The target is a DUF739 family protein from Phascolarctobacterium, possibly a single domain of it. The binding site combines a helical face, carrying both hydrophobic and charged side chains, with neighbouring loops. The binder is a 120-residue nanobody, numbered sequentially along its chain. All structures and outcomes here are computed predictions, untested by experiment.

Target sequence: YTMTMWTKSQQKGGDIMTNTRLLEEIIDKSGLKRGKIASELELSYSALNKKINNQVSFKANEIQKLCEVLSITDLRLKDDIFFAENVD

Starting binder: EVQLVESGGGLVQPGGSLRLSCTTSTSLFFIYSMGWYRQAPGKQRELVASISTDDTANYADSMKGRFTISRDNARNTVFLEMNNLTTEDTAVYYCNADVAFRRRGSTQYWGQGTQVTVSS

Initially, the binder's CDR1 loop sets Leu28, Phe30 and Ile31 against target residues including Ile26, Ile72 and Leu77. Its CDR3 loop covers target Leu22 and reaches Asp74, Arg76 and Glu85.

## Mutant 1

It would seem that Arg104 to Asp, Gly105 to Arg and Thr107 to Asp, all in CDR3, leave predicted affinity far lower. Binder Arg104 originally forms a salt bridge with target Glu85, Gly105 grazes target Asp80, and Thr107 rests on target Arg76. The mutant has no reliable pose. Aspartate at 104 may turn attraction into repulsion, but the three effects cannot be separated.

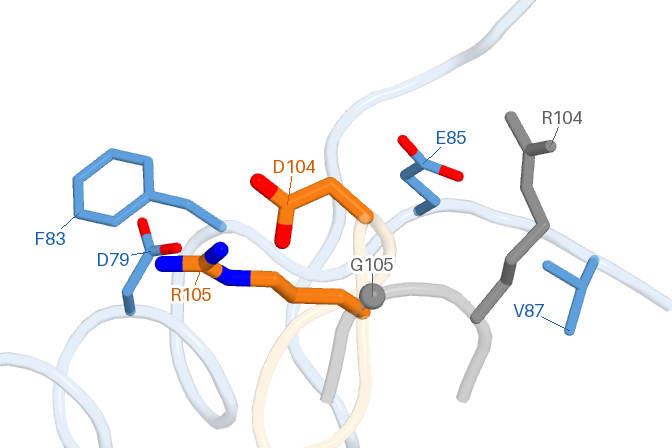
Arg104 to Asp and Gly105 to Arg, overlaid on the earlier pose near target Asp79, Phe83, Glu85 and Val87, with old side chains gray, new ones orange and target residues blue. These views use one predicted model apiece and draw its polar contacts as dashes; the discussion ignores those that don't recur across predictions.

## Mutant 2

For Leu28 to Met, Phe101 to Val, Gly105 to Asp and Tyr109 to Ile, the computed verdict is strongly destabilizing for binding. No dependable placement emerges. In the starting design, binder Phe101 lies across target Arg21, Leu22 and Glu25, and binder Tyr109 hydrogen-bonds to target Asp74. Valine offers less surface and isoleucine has no hydroxyl, so either could contribute.

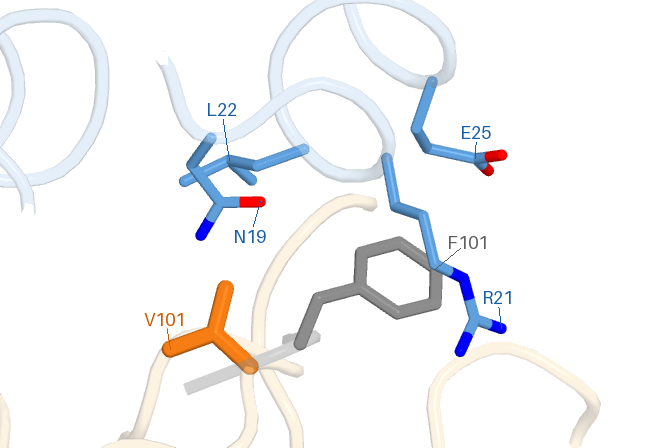
Phe101 to Val, overlaid on the earlier pose beside target Asn19, Arg21, Leu22 and Glu25.

## Mutant 3

Introduced into the running best, Val99 to Leu, Gly105 to Ser and Ser106 to Gly produce a predicted loss in binding. Binder Leu99 keeps valine's contact with target Leu22 and adds Leu77 and Asp80, while binder Thr107 gains a hydrogen bond to that aspartate. Binder positions 105 and 106 make little or no contact. These added interactions do not explain the loss.

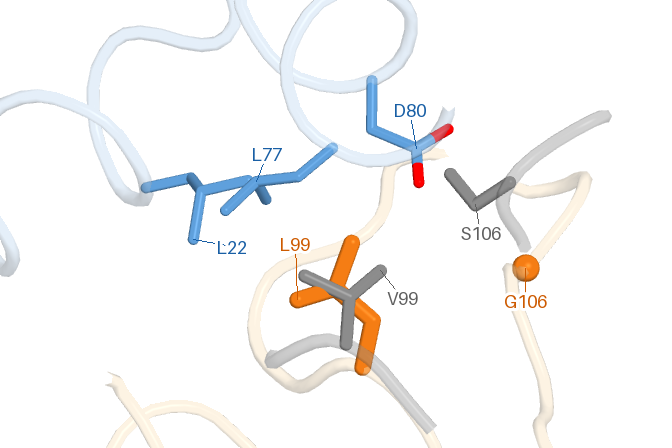
Val99 to Leu and Ser106 to Gly, with target Leu22, Leu77 and Asp80.

## Mutant 4

Leu28 to Ile, in CDR1, probably impairs binding severely, according to the prediction. The leucine rests against target Ile72, whereas the mutant cannot be placed with confidence. The two side chains are equally large, which points to shape: isoleucine branches next to the backbone and may crowd the loop.

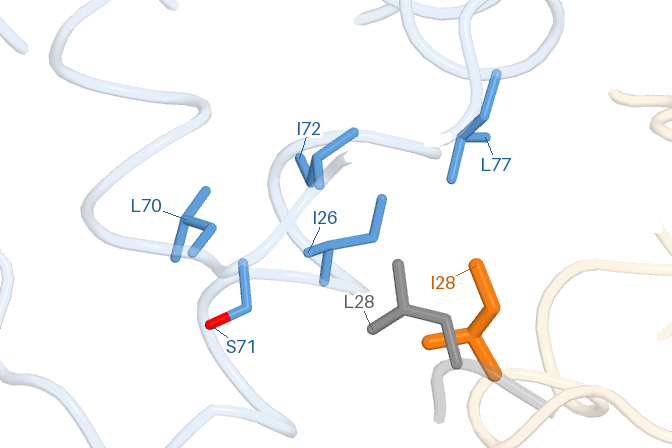
Leu28 to Ile, with target Ile26, Leu70, Ser71, Ile72 and Leu77.

## Mutant 5

The predicted binding call for Leu28 to Phe is a gain. Where leucine contacts only target Ile72, phenylalanine also reaches Ile26, Ser71 and Leu77. Its broad ring appears to fill this largely hydrophobic patch without branching next to the backbone. This mutant becomes the running best.

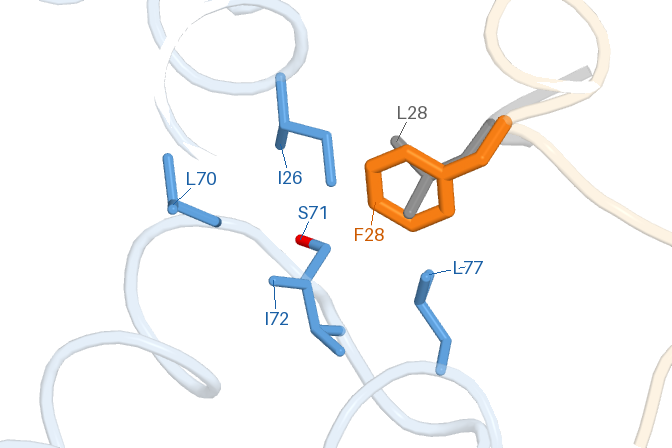
Leu28 to Phe, with target Ile26, Leu70, Ser71, Ile72 and Leu77.

## Mutant 6

It would seem that Phe101 to Leu leaves predicted affinity lower. Both residues make a backbone hydrogen bond to target Asn19 and contact target Arg21 and Leu22, although binder Arg103 now loses touch with target Ala84. With the same partners retained at 101, one possible explanation is that a flat ring covers the helix better.

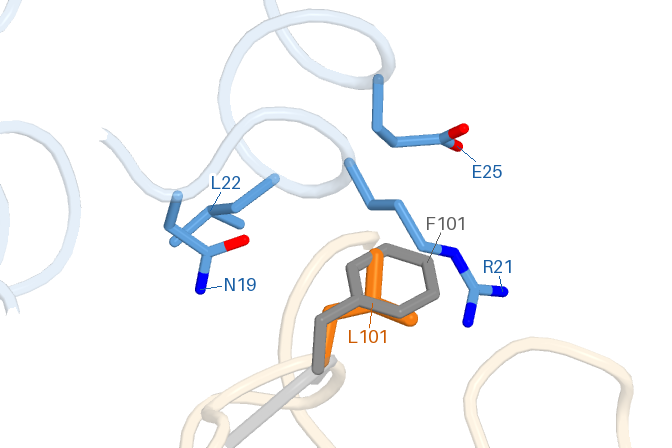
Phe101 to Leu, with target Asn19, Arg21, Leu22 and Glu25.

## Mutant 7

Tyr32 to Asp, Ala100 to Asn, Arg103 to Ser and Gly105 to Ser are together predicted to be strongly destabilizing for binding. The complex loses any well-defined arrangement. Of the replaced residues, only Arg103 makes substantial contact, with target Ala84 and Val87. Shortening it could matter, as could altered loop conformations, but no substitution is isolated.

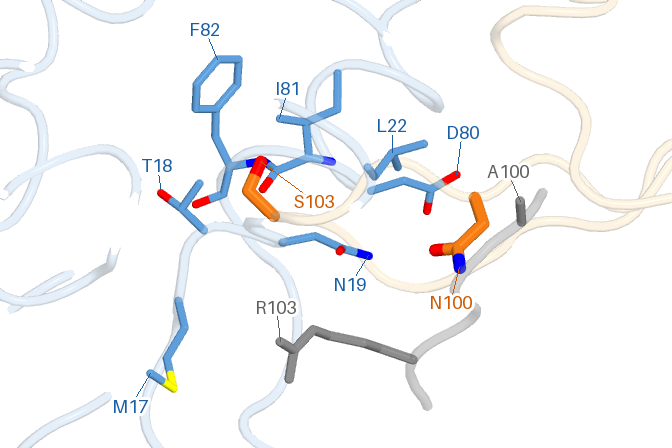
Arg103 to Ser and Ala100 to Asn, overlaid on the earlier pose near target Asn19, Leu22, Asp80 and Phe82.

## Mutant 8

Introduced into the running best, Phe28 to Arg, Arg104 to Leu and Tyr109 to Arg produce a large predicted loss in binding. No trustworthy pose remains. The substitutions remove the ring on the target's hydrophobic patch, the salt bridge to target Glu85 and the hydroxyl bonded to target Asp74. Placing charge against that patch may be costly, though the causes are entangled.

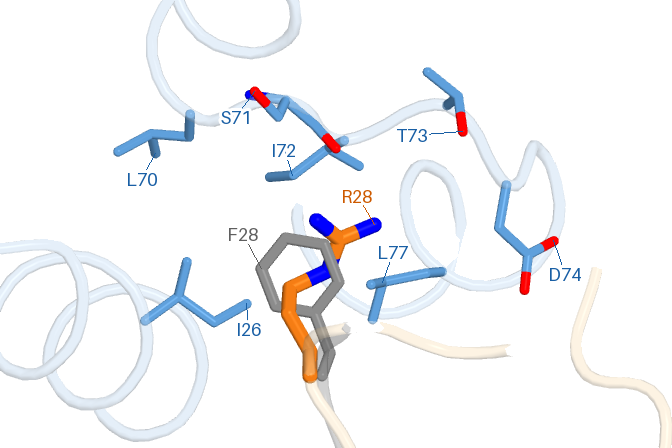
Phe28 to Arg, overlaid on the earlier pose near target Ile26, Ile72, Asp74 and Leu77.

## Mutant 9

Asp98 to Arg, Val99 to Asn and Ser106 to Gly probably improve binding, as modelled. Binder position 99 trades contact with target Leu22 for a hydrogen bond to target Asp80, a natural partner for an amide. Binder Arg98 makes no consistent contact, and Gly106 only brushes the same aspartate. Elsewhere, binder Phe101 gains target Glu25, while binder Ile31 and Arg103 lose target Ile26 and Ala84, respectively. The new hydrogen bond is a plausible contributor, but credit belongs to the set, and all three substitutions are carried forward.

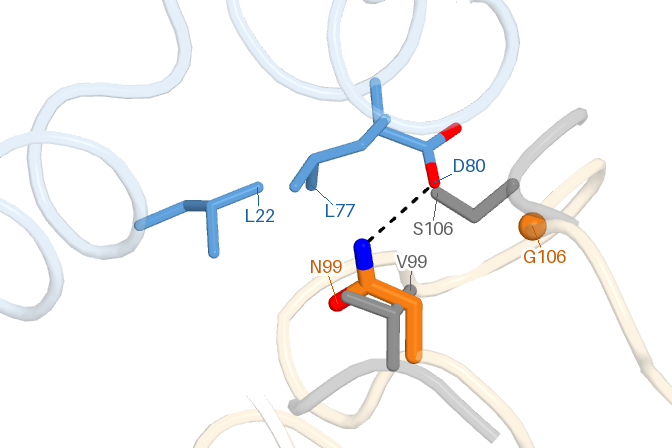
Val99 to Asn and Ser106 to Gly, with target Leu22, Leu77 and Asp80.

## Mutant 10

The computed binding call for Phe30 to Arg, in CDR1, is a large loss. The ring lies against target Glu25, Ile26 and Lys29, and the mutant has no convincing pose. Arginine could in principle pair with the glutamate, but it also brings positive charge near the lysine and may cover the helix poorly.

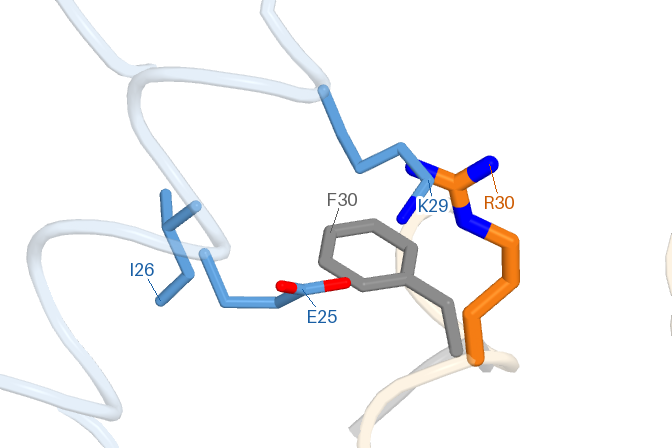
Phe30 to Arg, overlaid on the earlier pose beside target Glu25, Ile26 and Lys29.

## Mutant 11

It would seem that Phe30 to Ser leaves predicted affinity far lower. The binder's position again becomes uncertain. Serine is probably too small to span target Glu25, Ile26 and Lys29. Since a long charged residue and a small neutral one both fare badly, the missing ring is the likely common cause.

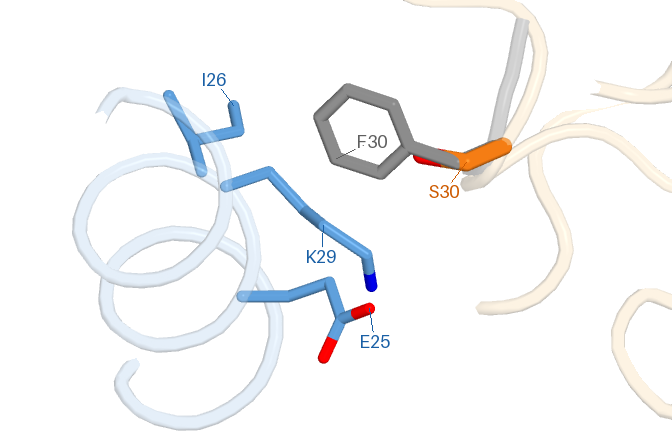
Phe30 to Ser, overlaid on the earlier pose beside target Glu25, Ile26 and Lys29.

## Mutant 12

For Phe28 to Leu, Tyr32 to Gly, Phe101 to Trp and Arg102 to Lys, the predicted verdict is strongly destabilizing for binding. No pose is assigned with confidence. Leucine undoes the earlier gain at 28, tryptophan may be too bulky over target Leu22, and lysine may not reproduce binder Arg102's salt bridge to target Asp80. Their individual shares are unknown.

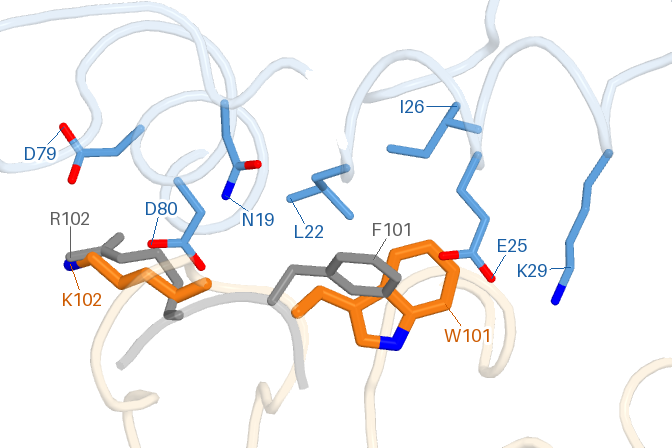
Phe101 to Trp and Arg102 to Lys, with target residues including Asn19, Leu22, Glu25 and Asp80.

## Mutant 13

Introduced into the running best, Phe30 to Tyr, Ser33 to Thr, Thr53 to Ile and Phe101 to Tyr produce a predicted gain in binding. Binder Tyr30 keeps target Glu25 and Lys29 but loses Ile26. Tyr101 retains all of phenylalanine's contacts, and binder Arg102 picks up target Ala84. Binder positions 33 and 53, in CDR1 and CDR2, make no lasting contact. Tyrosine preserves each ring and adds a hydroxyl that may suit the charged surroundings, but the contacts do not identify the source of the gain. All four substitutions are kept.

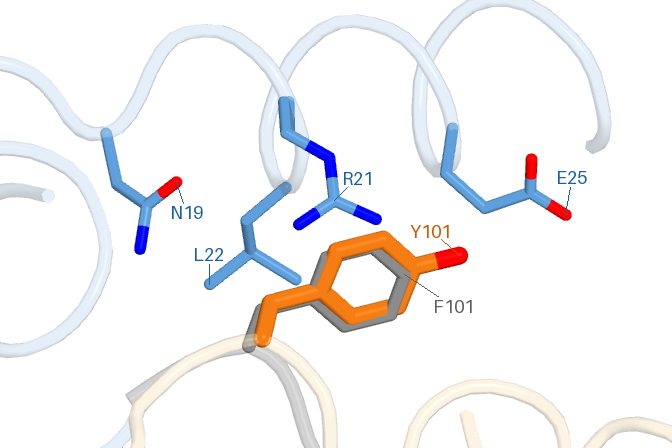
Phe101 to Tyr, with target Asn19, Arg21, Leu22 and Glu25.

## Mutant 14

Tyr30 to Phe, Asn99 to Leu and Arg103 to Pro probably impair binding severely in the model. Binder Phe30 regains target Ile26, and framework Glu1 forms a salt bridge with target Arg76. However, Leu99 contacts target Leu22 and Asp80 without asparagine's hydrogen bond, and binder Tyr101 loses its backbone bond to target Asn19. Proline, which makes no persistent contact, may reshape CDR3.

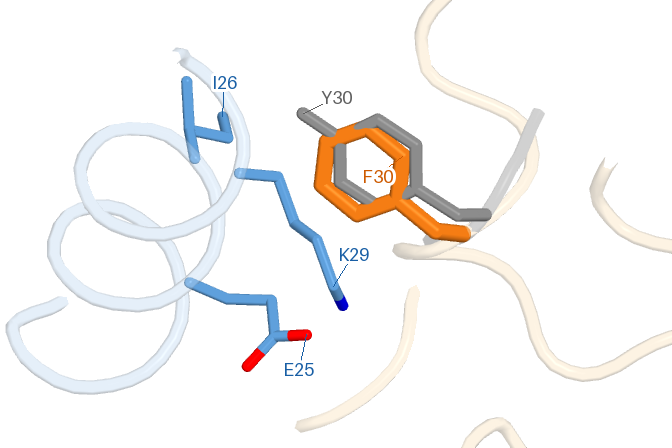
Tyr30 to Phe, with target Glu25, Ile26 and Lys29.

## Mutant 15

The predicted binding call for Asn99 to Lys is a large loss. Asparagine hydrogen-bonds to target Asp80, while the lysine mutant yields no credible pose despite its complementary charge. Lysine may be too long, or its charge poorly accommodated near target Leu22 and Leu77.

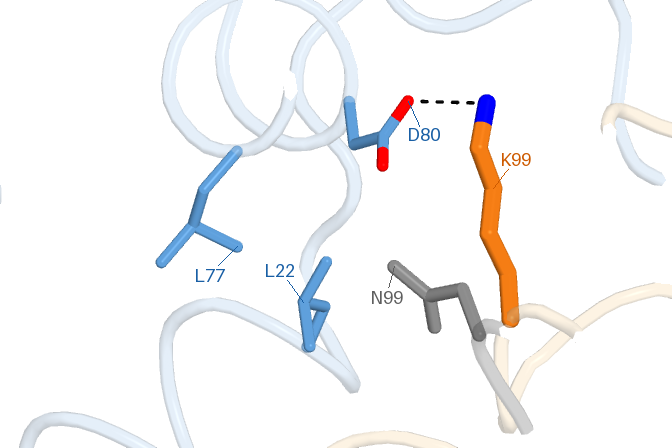
Asn99 to Lys, with target Leu22, Leu77 and Asp80.

## Mutant 16

It would seem that Asn99 to Leu alone leaves predicted affinity lower. Leucine contacts target Leu22 and Asp80 but cannot replace the amide's hydrogen bond. Binder Arg102 also trades target Ala84 for a hydrogen bond to the backbone of Glu85. A compact polar residue appears to suit position 99 best. The loss is smaller than in mutant 14, suggesting that the other substitutions there add to the damage.

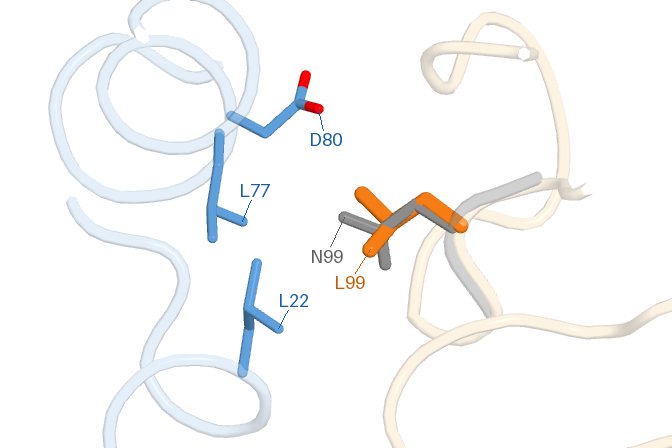
Asn99 to Leu, with target Leu22, Leu77 and Asp80.

## The final design

Mutant 13 is the best design overall, carrying the substitutions from mutants 5, 9 and 13. It is predicted to bind far better than the starting nanobody, with moderate confidence in its interface.

Final binder: EVQLVESGGGLVQPGGSLRLSCTTSTSFFYIYTMGWYRQAPGKQRELVASISIDDTANYADSMKGRFTISRDNARNTVFLEMNNLTTEDTAVYYCNARNAYRRRGGTQYWGQGTQVTVSS

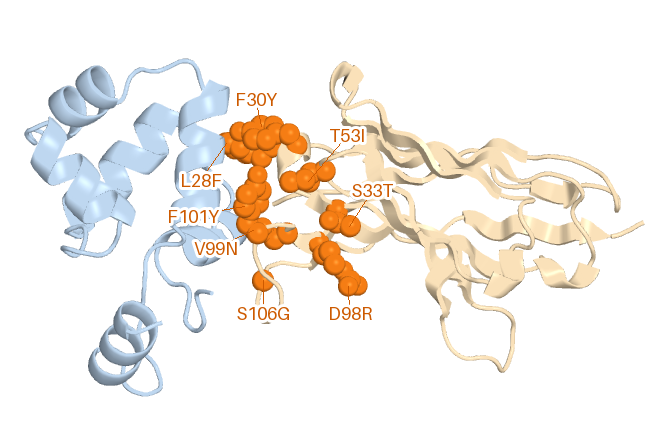
The whole final complex, with the target pale blue, the binder pale orange and side chains that differ from the start as orange spheres.

## What the target wants

The predictions favor aromatic rings at three binder positions. Phe28 covers target Ile26, Ile72 and Leu77, with binder Ile31 nearby on target Leu22 and Leu77. Position 30 lies over target Glu25 and Lys29, and position 101 over target Arg21, Leu22 and Glu25, with its backbone bonded to target Asn19. Both accept phenylalanine or tyrosine, and the best design has tyrosine at each.

At the target's acidic residues, the predictions favor neutral hydrogen-bond donors: binder Asn99 and Thr107 for target Asp80, and binder Tyr109 for target Asp74. The latter two donors also rest on target Arg76, although neither is tested alone.

Single substitutions argue against isoleucine at binder position 28, arginine or serine at 30, leucine at 101, and lysine or leucine at 99. In these models, neither an opposite charge nearby nor extra hydrophobic contact guarantees better binding.